Mutating a Nanobody Against a DUF1840 Protein from Vibrio mytili

The target is a DUF1840 domain-containing protein from Vibrio mytili. Its binding site spans two helical stretches, the loop following the first, and a later segment carrying proline, leucine and arginine. The binder is a nanobody, numbered sequentially along its chain rather than by an antibody convention. Nothing here is measured: every structure and every effect on binding is predicted.

Target sequence: MLITFRCKAYANVMMFGDVALHMLQLMGVSQTVPSSISPTEAATALSNLKAAIEQEKARAQDEDKQDEDNDDEWAPTPVSLSSRAIPLIELLSAAVADDCDVMWDSN

Starting nanobody: EVQLQASGGGLVQAGGSLRLSCAASRSISRLLVMGWYRQAPGKQRELVASILSTGYLNYPDSVKGRFAISRDNAENTVYLQMNSLKPEDTAVYYCNTYDSYGKQFWGQGTQVTVSS

Predicted complex (target, then binder):
């Protein structure tokens, strides 16, 4: 399942459903699909998501066992949560700056 | 890897209260989010409470005002206080978290049964 985040002030941001639901949880908003938030709610979501990214960075500096990644299991190299969040942070920032709603749906 | 164990379920009369506990195998102080979910037979699992590491709380309307999530970092435990229970709250309750790569970890569930 693919989730698309939309706002008039920014290009669409697409994520796999599990990643998108995790982002919605970190944003502190509804996990309902489809749904939307106002510019005020987008500002809160942005603040929550930025705080989560900051704490992930601090956690990664102190955490050795997560870096083992189960010894090169021949899986694709995992992409960190903070790296996946960057386009969504930009979309939320643009929505706040231009006072636009943010919506998400599944294709 | 985080191992989670939910407990505290049981049979309770409508209008009653229960407190669920979720014990973690590692320190919870660094987890970005902890959540409580429930699943009734034949239904999809749904979020009933979450707490961010900043203390920000999120509840769906169906439980808002009745359920309260909290955490105790010293005991590595997250709690769900459930008040004013209704038969519709009958479900298996699970706790979860995520690692830095977005992988979910689920605890074993605890049954809550609310009789009329």

At the start, the nanobody's CDR1 loop lies against the target's Gln25, Leu26, Gln55 and Arg59, CDR2 against Gly28 and Asn48, and CDR3 against His22 and Pro78. All mutations are in the nanobody. Each variant is made from, and compared with, the best design so far, called the working design.

1. If we introduce R30K+G102D, the prediction is tighter binding. In CDR3, Gly102 only brushes the target's His22, whereas Asp102 hydrogen-bonds to it, rests against Val19 and forms a salt bridge with Arg84. In CDR1, Lys30 gives up the arginine's salt bridge to the target's Asp62. The well-placed carboxylate probably outweighs that loss, although neither mutation is tested alone. Both enter the working design.

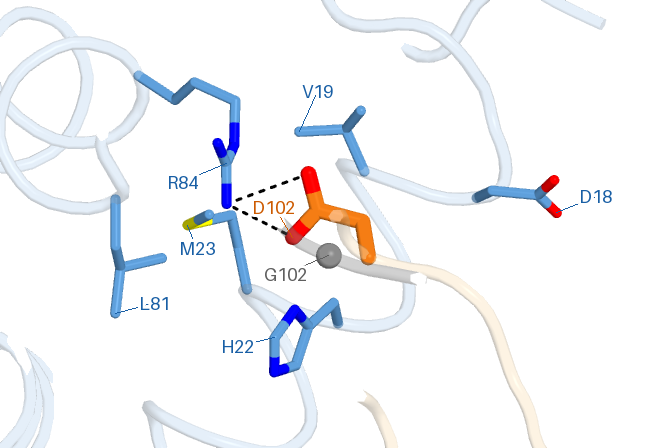
G102D beside target Val19, His22 and Arg84, with the old side chain gray, the new one orange and target residues blue. In every panel, a dashed line is a polar contact in that particular model; some don't hold up in repeat predictions, and the text doesn't count them.

2. The outcome of Y56L+S100Y is a large predicted loss of binding, with no reliable placement of the nanobody. In the working design, Tyr56 of CDR2 covers the target's Gly28, Thr44 and Asn48, and Ser100 of CDR3 hydrogen-bonds to Arg59. Leucine may cover too little of the first surface, or tyrosine may crowd the second.

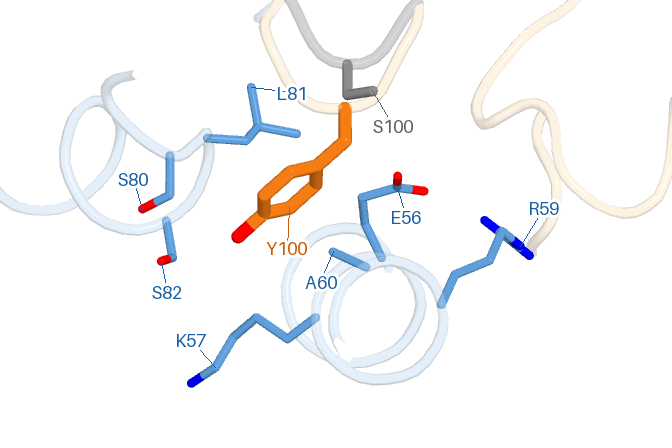
S100Y near target Glu56, Arg59 and Leu81.

3. The K30D+Y98N+D99L variant, modelled with the target, is seemingly a weaker binder. Asn98 hydrogen-bonds to the target's Gln25 but lacks the ring that lay across His22 and Gln25. Asp30 makes a backbone hydrogen bond to the target's Gln55, and Leu99 engages Arg59. The nanobody moves, however, and its Asp102 loses the Val19 contact and the His22 hydrogen bond, a cost the new contacts apparently do not repay.

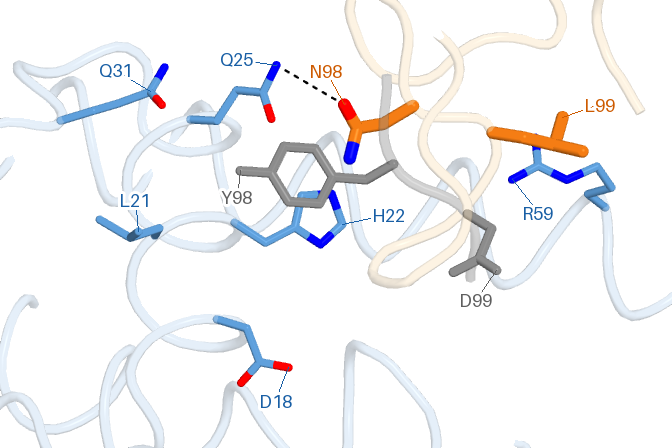
Y98N+D99L near target His22, Gln25 and Arg59.

4. Owing to L32I+V33A+L52N, the complex is predicted to weaken sharply, and its geometry becomes uncertain. All three original side chains touch the target's Leu26, with Leu32 also reaching Gln55, Val33 reaching Gln25 and Leu52 reaching Asn48. Reshaping one, shrinking another and making the third polar plausibly dismantles this hydrophobic cluster.

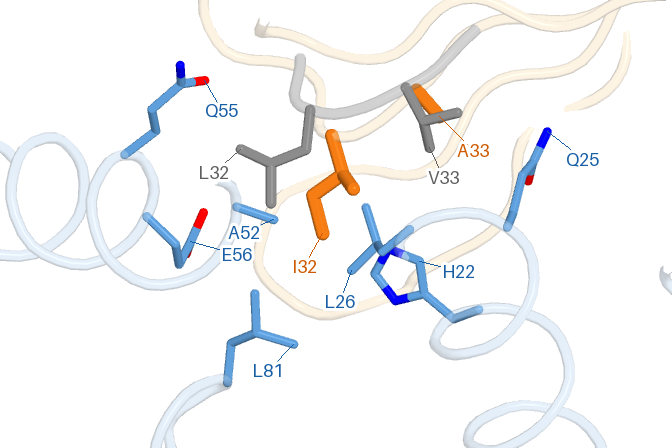
L32I+V33A overlaid on the earlier pose, near target Gln25, Leu26 and Gln55.

5. Here is the call for K30R+N58R+D99E: predicted binding is far down. No dependable complex emerges. Position 30 merely regains its starting residue, and Asp99 has little contact to lose. Suspicion therefore falls on CDR2, where Asn58 hydrogen-bonds to the backbone of the target's Gly28 and Val29, and a long, charged arginine may not fit.

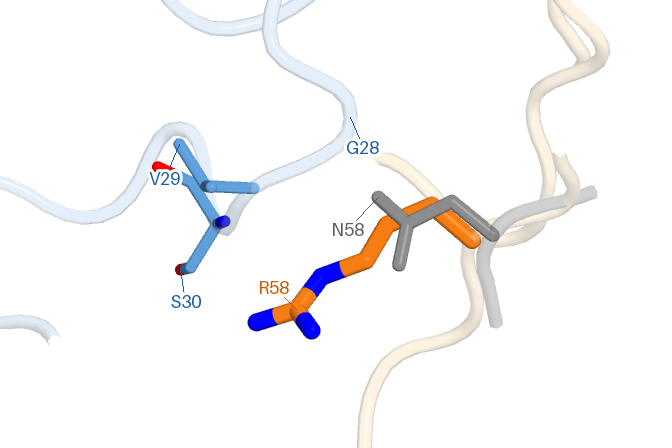
N58R beside target Gly28, Val29 and Ser30.

6. If we introduce Y56F+D102E, we can expect much looser binding, without a well-defined pose. Both mutations look conservative: one removes a hydroxyl and the other adds a methylene. Yet the extra length could carry the carboxylate out of register with the target's His22 and Arg84. The hydroxyl of Tyr56 may matter too.

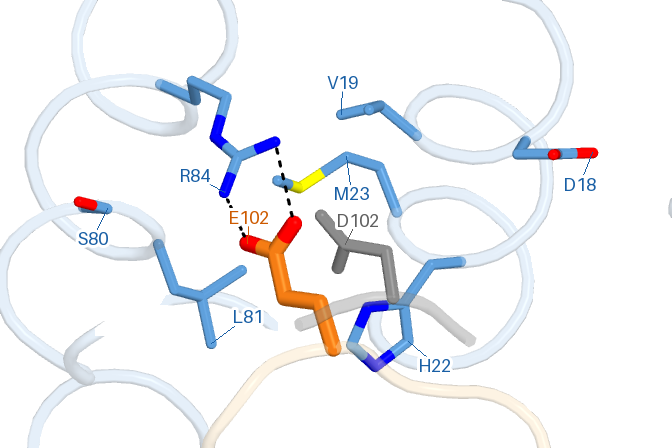
D102E near target Val19, His22 and Arg84.

7. The outcome of Y98K+S100L is a steep loss of computed binding, and the model cannot settle on a complex. Lysine puts a flexible, charged chain where a flat ring meets the target's His22 and Gln25. Leucine has no hydroxyl to offer the target's Arg59. Either change could be responsible.

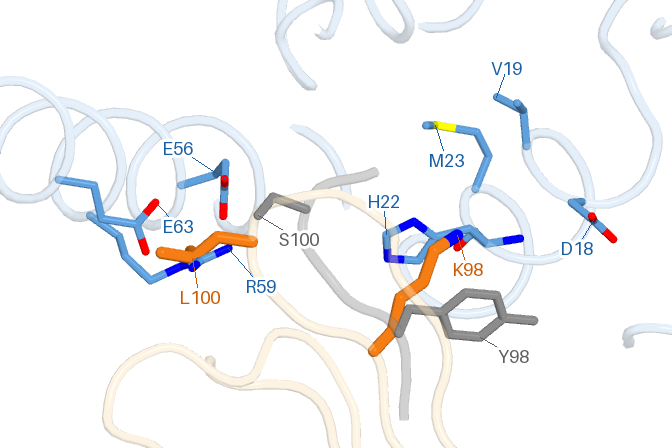
Y98K+S100L overlaid on the earlier pose, near target His22, Glu56 and Arg59.

8. The Y56Q+Y101S variant appears, as modelled, to be a weaker binder. Gln56 hydrogen-bonds to the target's Asn48 but leaves Gly28 and Thr44, while Ser101 gives up the tyrosine's contact with Pro78. The nanobody's Tyr98 gains contacts, but Ser53 and Asn58 each lose a hydrogen bond. The smaller polar residues seem unable to replace two broad rings.

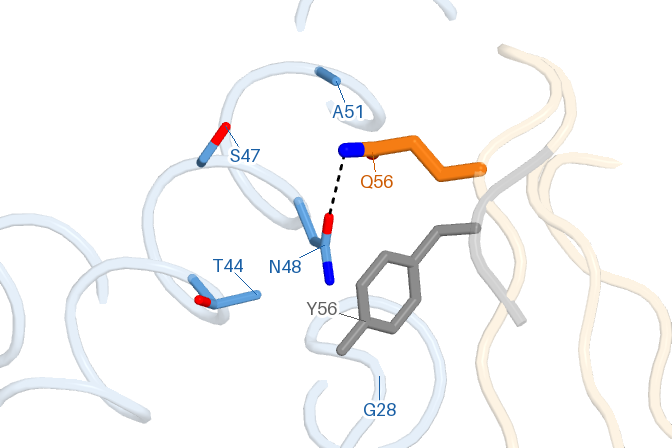
Y56Q near target Gly28, Thr44 and Asn48.

9. Owing to G35I+L52A+D102T, the modelled complex weakens greatly and has no trustworthy arrangement. Isoleucine adds bulk where Gly35 lies just within reach of the target's Gln25. Alanine shortens the side chain that meets the target's Leu26 and Asn48, and threonine cannot form the salt bridge to Arg84. These possible costs cannot be separated.

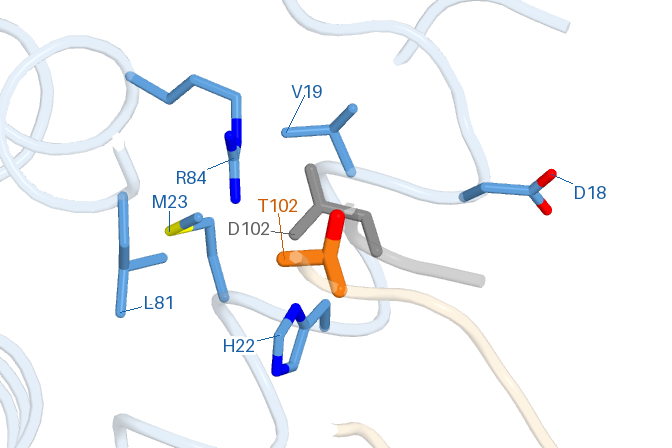
D102T overlaid on the earlier pose, near target Val19, His22 and Arg84.

10. Here is the call for S53G+Y56K: predicted binding is down, and the nanobody's position is in doubt. Glycine removes the hydroxyl with which Ser53 can bond to the target's Gln55. Lysine is probably a poor substitute for a ring on the uncharged surface of the target's Gly28, Thr44 and Asn48.

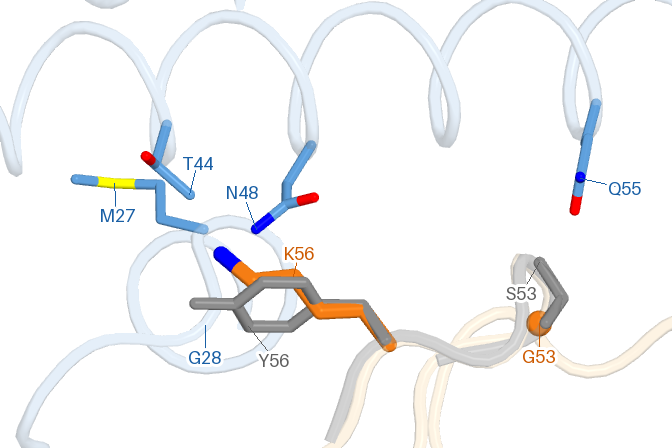
S53G+Y56K overlaid on the earlier pose, near target Gly28, Asn48 and Gln55.

11. If we introduce L32Y+L52M+D102N, the model points to much looser binding and gives no credible pose. Tyrosine and methionine alter both leucines that touch the target's Leu26. Asparagine keeps the shape of Asp102 but not its charge, so it cannot make the salt bridge to the target's Arg84. That is a plausible cause, though not an isolated one.

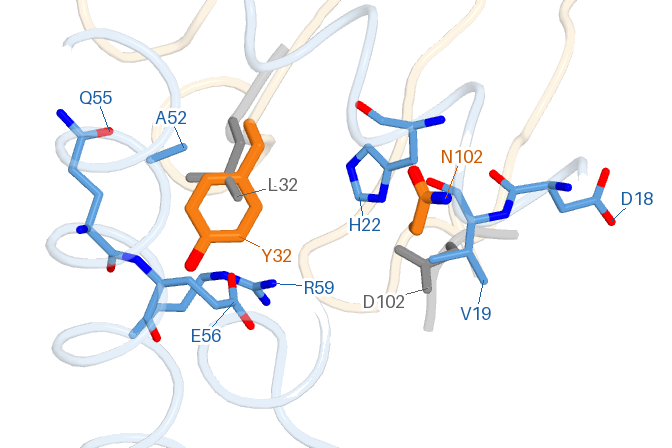
L32Y+D102N overlaid on the earlier pose, near target His22, Gln55 and Arg59.

12. The outcome of Y56T+N96L is a large fall in predicted binding, with the docking left unresolved. Threonine is probably too short to cover the surface beneath Tyr56. Asn96 in CDR3 only grazes the target's Gln25, so its contacts say little about the effect of leucine.

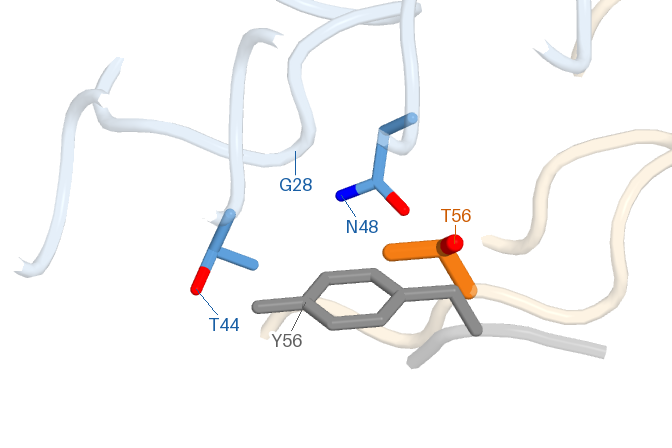
Y56T overlaid on the earlier pose, near target Gly28, Thr44 and Asn48.

13. The Y56Q+D102E variant is seemingly a far weaker binder, which the model cannot place with assurance. Gln56 still allows a defined complex in variant 8, whereas both variants carrying Glu102 lack one. This suggests that the target's His22 and Arg84 suit the shorter acid, though the accompanying mutations differ.

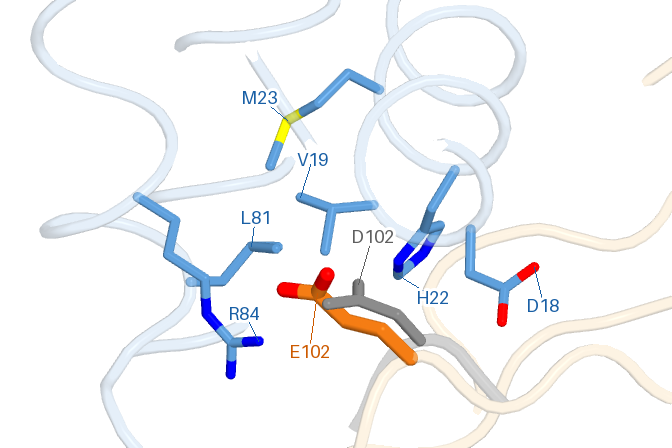
D102E among target Val19, His22, Leu81 and Arg84.

14. Owing to L32F+N58L+Y98F, the complex is predicted to strengthen. Phe32 keeps the leucine's contacts with the target's Leu26 and Gln55 and adds Glu56, Arg59 and Leu81. Leu58 trades backbone hydrogen bonds for nonpolar contact with the target's Gly28 and Asn48, and Phe98 adds Leu21 to His22 and Gln25. The nanobody settles differently: its Leu52 leaves Leu26 and Asn48, while framework residues Tyr37, Gln44 and Leu47 gain contacts with the target's Gln25, Thr32 and Gly28, respectively. Broader packing probably explains the gain, and all three mutations are carried forward.

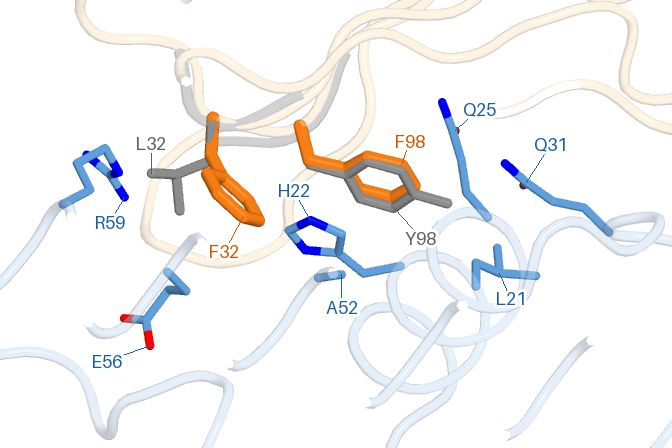
L32F+Y98F near target Leu21, His22, Glu56 and Arg59, with the old binder overlaid on the new pose.

15. Here is the call for K30D+L58N: expected binding is far down. Asn58 regains a backbone hydrogen bond to the target's Gly28 but does not reach Asn48, and the nanobody's Ser50 loses its bond to Gln25. Asp30 bonds through its backbone to the target's Arg59, yet it replaces a lysine lying near the acidic Asp67 and Glu68. Lost packing and charge repulsion may both contribute.

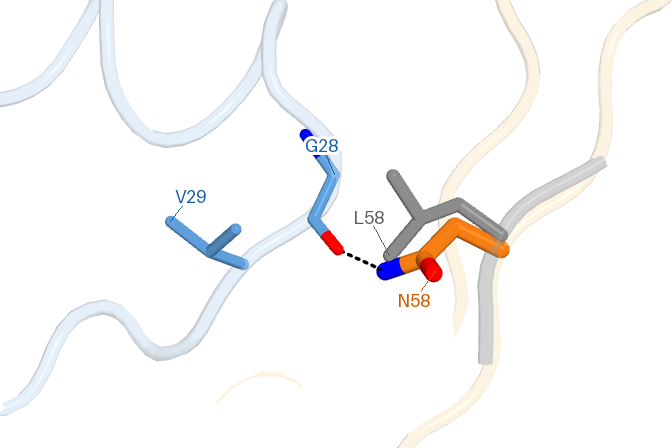
L58N beside target Gly28 and Val29, with the old binder overlaid on the new pose.

16. If we introduce G35K+Y56M, predicted binding becomes much looser, and no convincing pose remains. Tyr56 now rests against the target's Ala51 and Gln55, where flexible methionine may fit less well. Lysine at position 35, like isoleucine earlier, may crowd the space beside the target's Gln25.

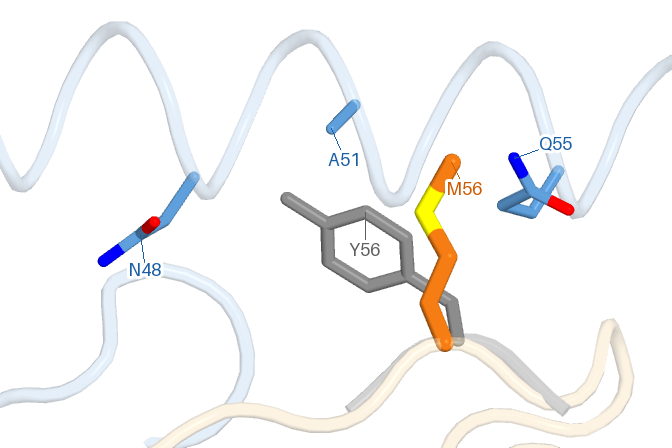
Y56M overlaid on the earlier pose, near target Asn48, Ala51 and Gln55.

17. The outcome of V33T+S50T is a predicted gain in binding. Thr33 is about the size of valine but adds a hydrogen bond to the target's His22, keeping contact with Gln25 while leaving Leu26. In CDR2, Thr50 retains the serine's hydrogen bond to Gln25 and also presses against it. Although the nanobody's Phe32 loses contact with Leu26, threonine's pairing of hydroxyl and methyl seems to suit this partly polar helix. Both mutations are kept.

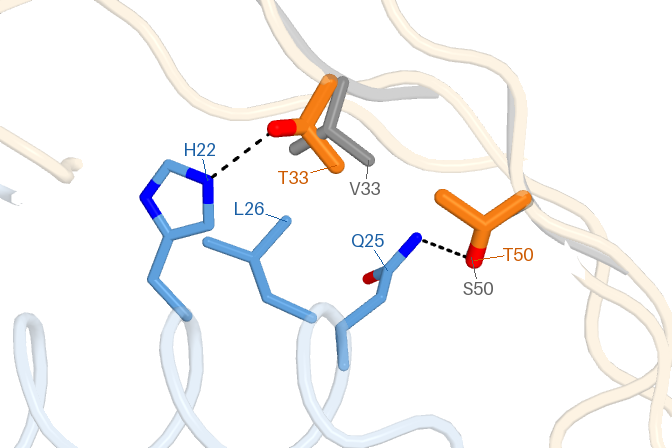
V33T+S50T beside target His22, Gln25 and Leu26.

Variant 17 is the best design overall, carrying R30K+L32F+V33T+S50T+N58L+Y98F+G102D. It is predicted to bind far better than the starting nanobody, with a confidently modelled interface.

Final nanobody: EVQLQASGGGLVQAGGSLRLSCAASRSISKLFTMGWYRQAPGKQRELVATILSTGYLLYPDSVKGRFAISRDNAENTVYLQMNSLKPEDTAVYYCNTFDSYDKQFWGQGTQVTVSS

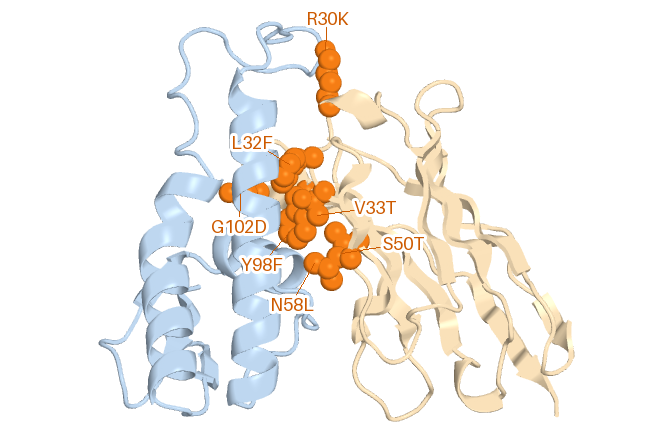
The final complex, with the target pale blue, the binder pale orange and side chains that differ from the start as orange spheres.

The predictions favor a binder built around the target's His22 and Gln25. His22 takes hydrogen bonds from Thr33 and Asp102, and that short acid also pairs with the target's Arg84. Gln25 takes hydrogen bonds from Tyr37, Thr50 and Asn96, with Phe98 lying against both target residues. Around this polar center, the models favor broad or nonpolar side chains: Phe32 against the target's Gln55, Glu56 and Arg59, Leu52 and Tyr56 along the same helix, Leu58 at Gly28 and Asn48, and Tyr101 at Pro78.

The predictions argue against lengthening or neutralizing Asp102, replacing Tyr56 or Leu52, enlarging Gly35 or Ser100, placing an acid at position 30, or losing the ring at position 98. Because every variant combines mutations, each of these preferences remains an inference.